Scientist: This site mixes an exposed strand, whose backbone offers hydrogen bonds, with a helix bearing both greasy and acidic side chains. How does a nanobody satisfy all that? The target is an HPr family phosphocarrier protein from a Betaproteobacteria bacterium.

Target sequence: MQTRLIELTNRLGLHARACAKIVRVASQFRCNISLVWNGRCASASSIMAVMLLAASVGATIRVETSGPDEAEAMTAMVELIAGQFGEDR

Starting nanobody: QVQLVESGGGLVQPGGSLRLSCAASGSISSLELVGWYRQAPGEQRESVASMSSSGRTYYADSVKGRFTISRDNAKNTVALQMNSLKPEDTAVYYCHAYAFRGIRVVQYWGQGTQVTVSS

Predicted starting complex, target first:
């Protein structure tokens, strides 16, 4: 299992488009991917769960990956979030 | 901590070449990934190319075969060689990196350098 903490820096945070990108990227891997914020835990396989986190800019998200390709999945999630989901700052 | 400064942007004709450089204030070998993003007016910022600390590279499909990312540890820089430039490559190009401090991801962005491909 791998764990990272990463701050959301995109202006809109975990809005619908960002959540869709998270789910799309997560679907490329064979491990469990979870996002945790403000005492809530969401599977990255569920756009509804990720949206319900309601995390805004400035939120520090804990990303957890567990499974056969957990390292690759963590790299992909960190790159997506660090790249601000391809959005303006 | 680490500051990233881009250089090498400019105006170039279609088919031309440019070499972007990203200078880091700290050791570039301490970064888990260094890469380039670009953003055209009205578009989403997109990943262009990146290189991990192990040397593994990524290229967007739209630039594969035309752009090459490289690292120069002696100069503490990461470069993006852009060949066969097209008008669609016009954008502000940003150097980006992240590193780990414990489990925390620390992110760095440059201020951007304009690349304009126009006849």
């Amino acid at each position: 299992m791998q764990t990272r903490l990463i701050e959301l820096t995109n202006r809109l945070g975990l809005h619908a488009r960002a959540c869709a990108k998270i789910v799309r990227v997560a679907s490329q891997f064979r491990c469990n991917i979870s996002l945790v914020w403000n005492g809530r835990c969401a599977s990255a396989s569920s756009i509804m769960a990720v949206m319900l986190l309601a995390a805004s800019v400035g939120a520090t998200i804990r990303v957890e990956t567990s499974g056969p390709d957990e390292a690759e999945a963590m790299t992909a999630m960190v790159e997506l979030i660090a790249g601000q989901f391809g959005e303006d700052r | 901590q680490v500051q990233l400064v881009e250089s090498g942007g400019g105006l170039v004709q279609p088919g031309g070449s440019l070499r972007l450089s990203c200078a880091a204030s700290g050791s570039i070998s301490s970064l888990e990934l260094v890469g380039w993003y670009r953003q055209a007016p009205g578009e989403q910022r997109e990943s262009v190319a990146s290189m991990s600390s192990s040397g593994r590279t990524y290229y967007a499909d739209s630039v594969k075969g035309r752009f090459t990312i490289s690292r120069d540890n002696a100069k503490n820089t990461v470069a993006l060689q852009m060949n066969s430039l097209k008008p669609e490559d016009t954008a502000v190009y940003y150097c980006h990196a992240y590193a780990f401090r414990g489990i925390r991801v620390v992110q760095y962005w440059g201020q951007g350098t304009q690349v304009t491909v126009s006849s």

Colleague: Every structure and outcome here is computed, and none is measured. Numbering runs sequentially along each chain, without an antibody scheme. The nanobody's CDR3 lies along the target's strand, with I103 and V105 making backbone hydrogen bonds to target L5, while its framework meets the helix near target G83.

Scientist: Take R104→Y + Q107→R in CDR3. Binder R104 grazes target L5 and T60, while Q107 rests on target I6 and A82 and hydrogen-bonds to the E7 backbone. Does the pair make a better binder?

Colleague: No, a worse one, by prediction. The variant has no reliable pose, so I can't describe new contacts or blame either substitution.

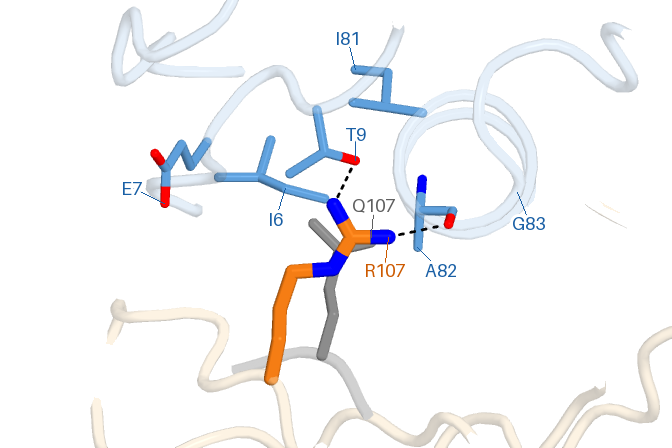
Q107→R near target I6, E7 and A82, with the old side chain gray, the new one orange and target residues blue. In every panel, a dashed line is a polar contact in that particular model; the text counts only contacts that most of the models share.

Scientist: Would you expect Q107→F alone, giving up that hydrogen bond to E7, to help the nanobody engage?

Colleague: Yes, it should help greatly, and this becomes the best design so far. F107 keeps the contacts with target I6 and A82 and adds V78. The ring probably suits this nonpolar patch between strand and helix better than an amide does. Elsewhere, binder Y37 gains hydrogen bonds to target E79, while G102 loses one to target R4.

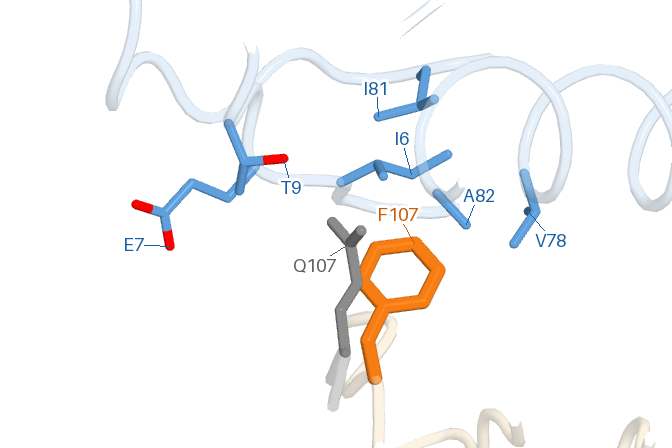
Q107→F beside target I6, V78 and A82.

Scientist: With F107 on that patch, consider R56→S + F107→R. Binder R56, in CDR2, forms a salt bridge with target E72. If built, would this variant beat the best design so far?

Colleague: Probably not; it is predicted to fall far short, with no dependable pose. Removing the salt bridge or putting a charge on the greasy patch could be responsible, and this pair can't separate them.

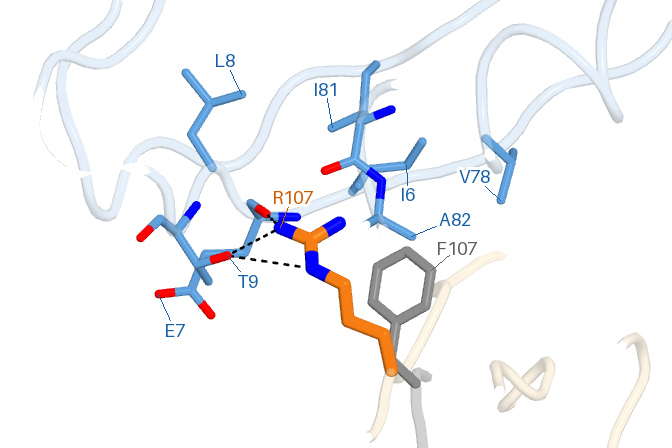
F107→R among target I6, V78 and A82.

Scientist: Does R104→I, where the arginine only brushes target L5, make a better binder?

Colleague: No, the prediction is a much worse one. I104 does pack against L5, but binder R56 loses its packing on target E72, and W109 comes off target A82. The added nonpolar contact may come at the cost of the fit elsewhere.

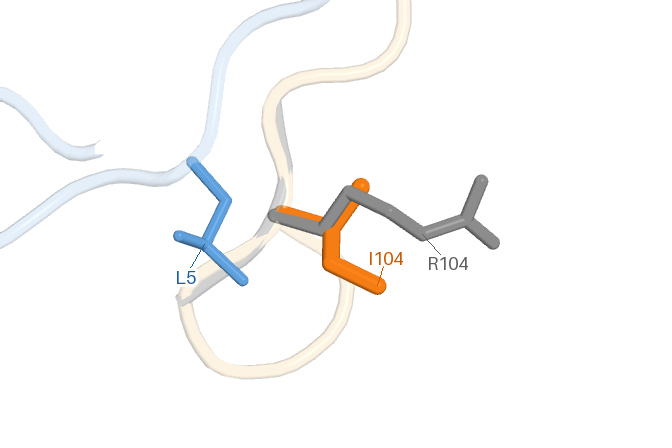
R104→I next to target L5.

Scientist: Next is Y98→P + R104→Y. Binder Y98, in CDR3, lies against target V78 and E79, and R104 skims L5. Would you expect these to help engagement?

Colleague: No, they should hinder it badly, and no convincing pose emerges. Proline removes both the aromatic ring and a backbone NH, which could disturb the loop, but the tyrosine at 104 may share the blame.

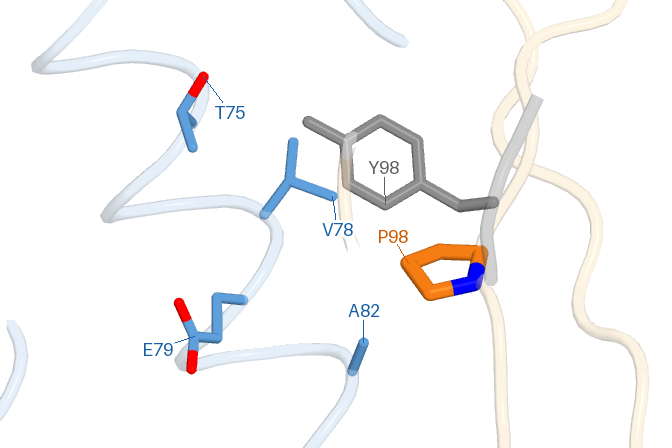
Y98→P near target T75, V78, E79 and A82.

Scientist: Binder E32, in CDR1, has no lasting contact with the target. Assuming E32→V were built, would it beat the best design so far?

Colleague: Probably not; its modelled binding falls well short. V32 makes no lasting contact either, yet the pose shifts. Binder L33 and Y37 lose their hold on target E79, and binder E46 comes near target D88, a like charge. Perhaps E32 helps shape its own loop.

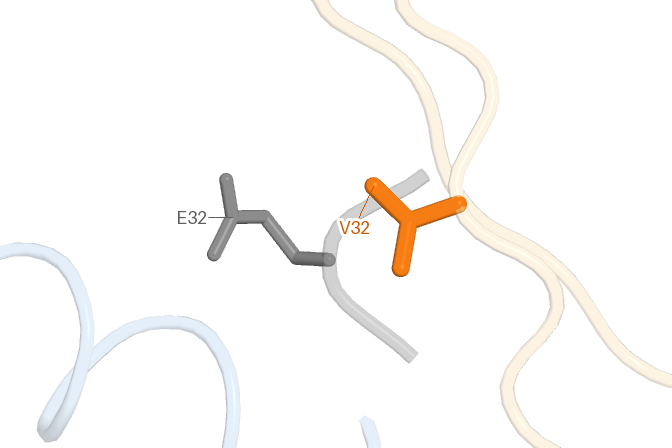
E32→V, with the old binder laid onto the new pose and no target residue close enough to draw.

Scientist: What about H96→S + F107→G? Binder H96, in CDR3, packs against and hydrogen-bonds to target E79, while F107 covers I6, V78 and A82. Is this a better binder?

Colleague: No, it is computed to be far worse. Neither small residue keeps a steady contact. Binder S47 picks up a hydrogen bond to E79 and Y98 reaches A82, but these apparently can't make up for stripping two central side chains.

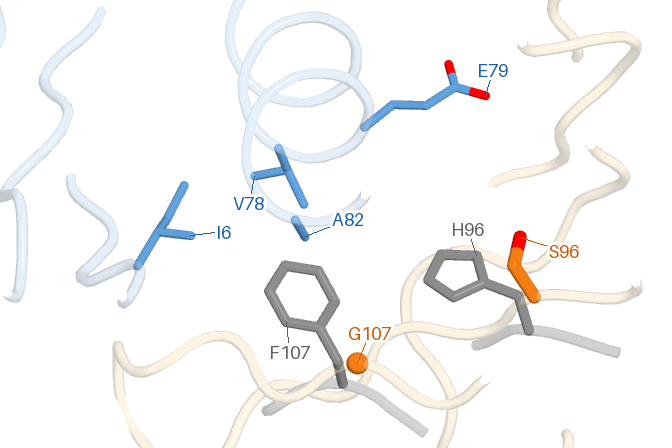
F107→G and H96→S opposite target I6, V78, E79 and A82.

Scientist: Would you expect R56→H + R104→L to help, replacing the arginine paired with target E72 and the one grazing target L5?

Colleague: No, they should hinder engagement. H56 has no steady partner, while L104 packs on L5. Once more, added contact with L5 brings no net gain, though the lost salt bridge clouds the reading.

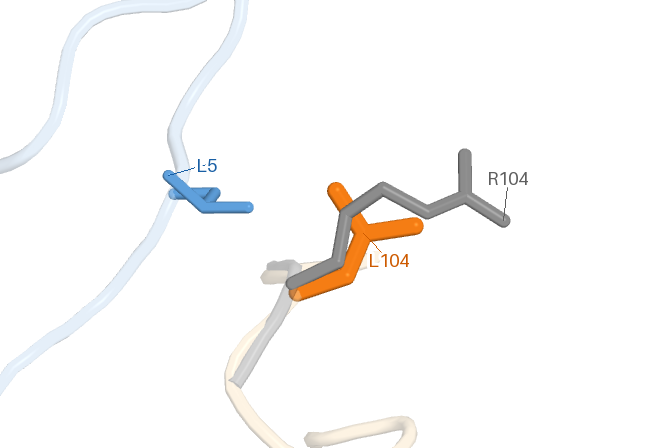
R104→L next to target L5.

Scientist: Suppose R104→Y were built on its own, again replacing that light touch on L5. Would it outdo the best design so far?

Colleague: Probably not; the prediction puts it far behind. Y104 packs on L5, and neighboring I103 loses target T3. Isoleucine and tyrosine have each done poorly here alone, so arginine may matter for its charge or for the loop's shape. Its contacts don't explain its value.

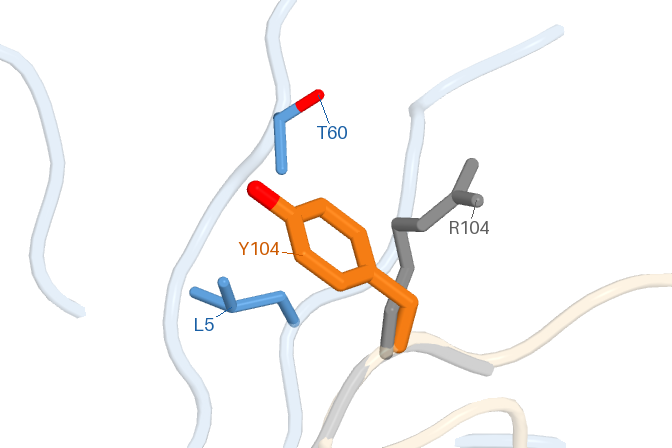
R104→Y near target L5 and T60.

Scientist: Now L33→F + V105→I. Binder L33, in CDR1, touches target E79. V105 sits against target R4, I6 and V78 while pairing with the L5 backbone. Do larger side chains make a better binder?

Colleague: No, a far worse one is predicted, and its pose is uncertain. Either position may be too snug for extra bulk, but I can't say which.

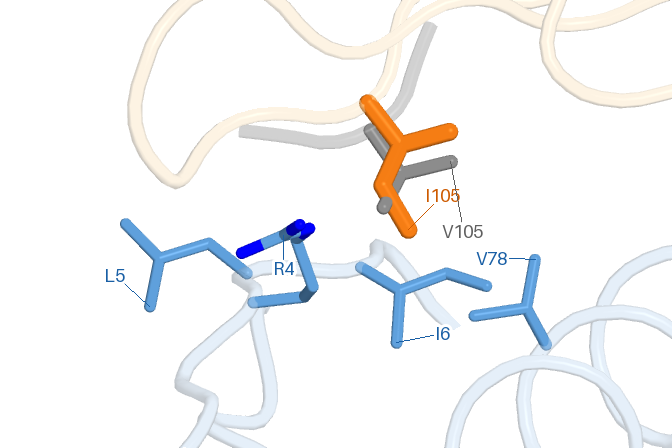
V105→I among target R4, L5, I6 and V78.

Scientist: Would you expect H96→Y to help, given that the histidine both touches and hydrogen-bonds to target E79?

Colleague: No, it should hinder engagement severely. No trustworthy pose is found. Tyrosine can donate a hydrogen bond too, but it is longer, so I suspect it can't fit where histidine meets the carboxylate.

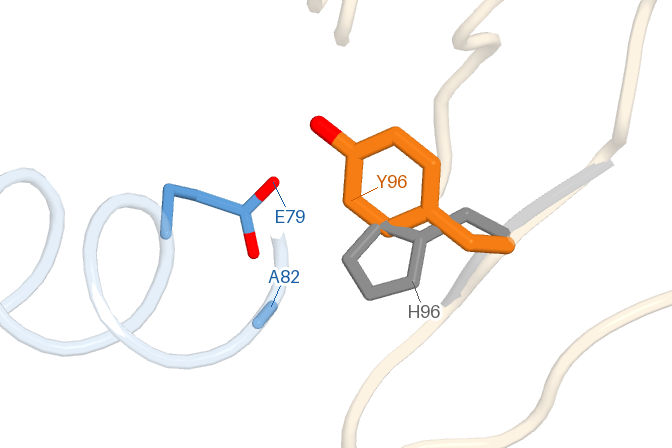
H96→Y near target E79 and A82, with the variant laid onto the earlier design's pose.

Scientist: F107→Y adds just a hydroxyl to the ring lying on target I6, V78 and A82. If built, would it beat the best design so far?

Colleague: Probably not; it is expected to fall far short. Y107 keeps I6 and A82, reaches T9 and hydrogen-bonds to the E7 backbone, but loses V78. The starting glutamine also had that bond and lacked V78, which suggests that covering V78 is worth more than bonding to E7.

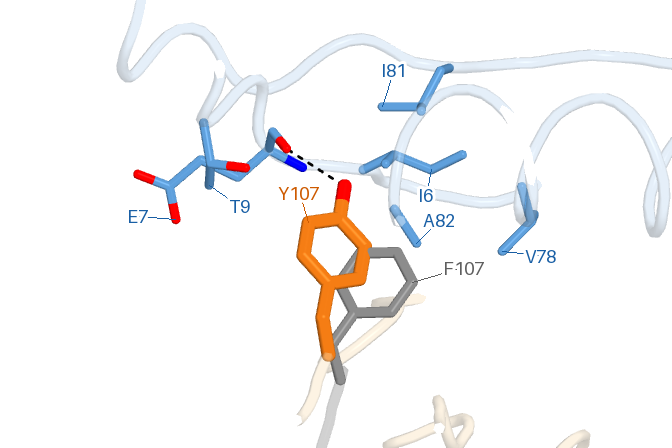
F107→Y among target I6, E7, T9, V78 and A82.

Scientist: Does Y98→K + R104→I make a better binder? Y98 leans on target V78 and E79, and R104 has only its glancing contact with L5.

Colleague: No, a much worse one in the predictions, without a settled pose. Lysine might seem a natural partner for E79, but it gives up the ring against V78. Since R104→I is already costly alone, the lysine's own effect stays unknown.

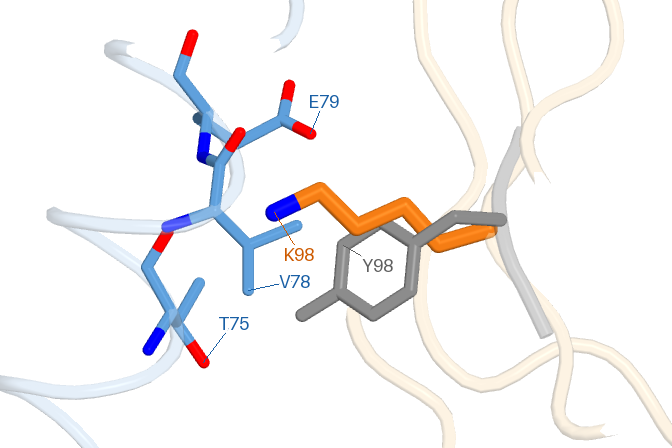
Y98→K near target T75, V78 and E79, with the variant laid onto the earlier design's pose.

Scientist: Would you expect F107→L to help, keeping a nonpolar side chain at target I6, V78 and A82?

Colleague: No, it should hinder engagement, though less than tyrosine does. Of those three, L107 touches only A82. Binder V105 gains packing on target L5, but W109 loses A82. Leucine seems to have suitable chemistry but too little reach to span strand and helix.

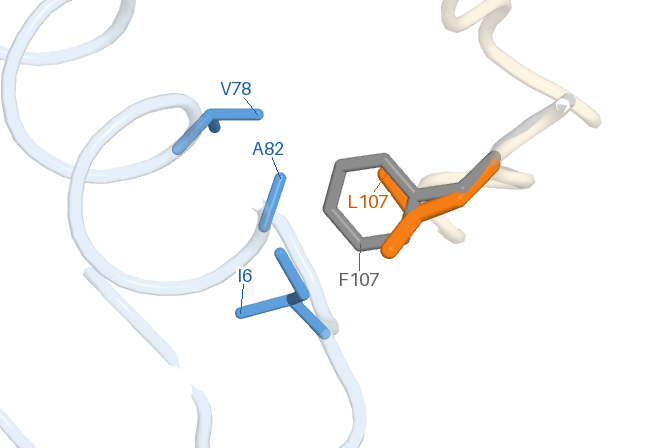
F107→L beside target I6, V78 and A82.

Scientist: Consider R56→S + F100→L. Binder R56 has its salt bridge to target E72, and F100, in CDR3, rests on target R4. Assuming this variant were built, would it beat the best design so far?

Colleague: Most likely, yes. Its predicted binding is better, so both substitutions are carried forward. L100 still packs on R4, and S56 makes no steady contact. Evidently this design can do without the salt bridge or an aromatic ring at 100. The contacts don't account for the gain, and neither substitution can take the credit alone.

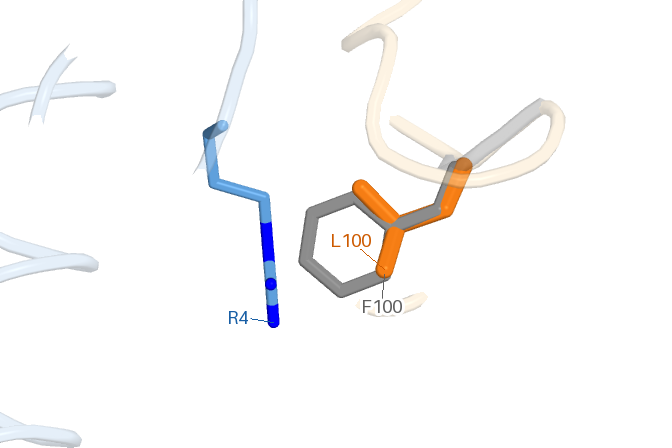
F100→L against target R4.

Scientist: On that new background, does F107→R, replacing the ring on target I6, V78 and A82, make a better binder?

Colleague: No, it is predicted to be far worse, with no credible pose. This time arginine is the only change, supporting the idea that a charged group is ill suited to this nonpolar patch.

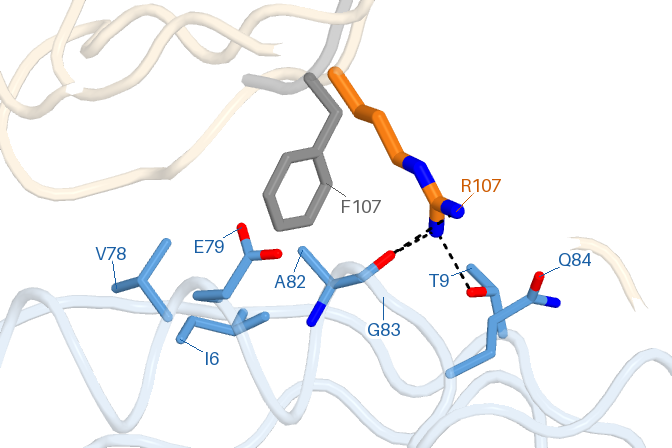
F107→R near target I6, V78, E79 and A82.

Scientist: So which design comes out best overall?

Colleague: The one carrying R56→S + F100→L + Q107→F. It is predicted to bind far better than the starting nanobody, and its interface is modelled with confidence.

Final sequence: QVQLVESGGGLVQPGGSLRLSCAASGSISSLELVGWYRQAPGEQRESVASMSSSGSTYYADSVKGRFTISRDNAKNTVALQMNSLKPEDTAVYYCHAYALRGIRVVFYWGQGTQVTVSS

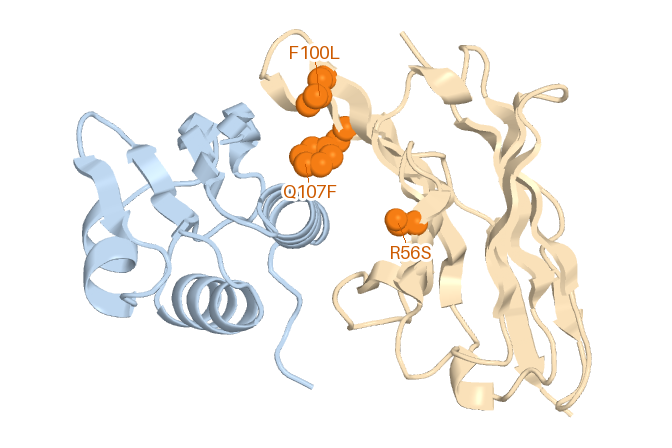
The whole final complex, with the target pale blue, the binder pale orange and the side chains that differ from the start as orange spheres.

Scientist: What does this target want from a binder?

Colleague: The predictions favor a nonpolar ring at binder position 107 that spans target I6, V78 and A82. Phenylalanine does better there than glutamine, tyrosine, leucine or arginine. Alongside it, I103 and V105 pair their backbones with target L5 and cover the strand with branched nonpolar side chains, while leucine at 100 suffices against target R4. On the helix, the favored design offers target E79 hydrogen bonds from Y37 and H96, with L33 packed beside them, Y98 over V78 and E79, and W109 on A82.

The salt bridge to target E72 appears optional. The predictions argue against charge, a hydroxyl or reduced size at 107, tyrosine at 96, and nonpolar or aromatic replacements for R104. They also favor keeping E32, which, like R104, seems to matter despite making little or no contact with the target.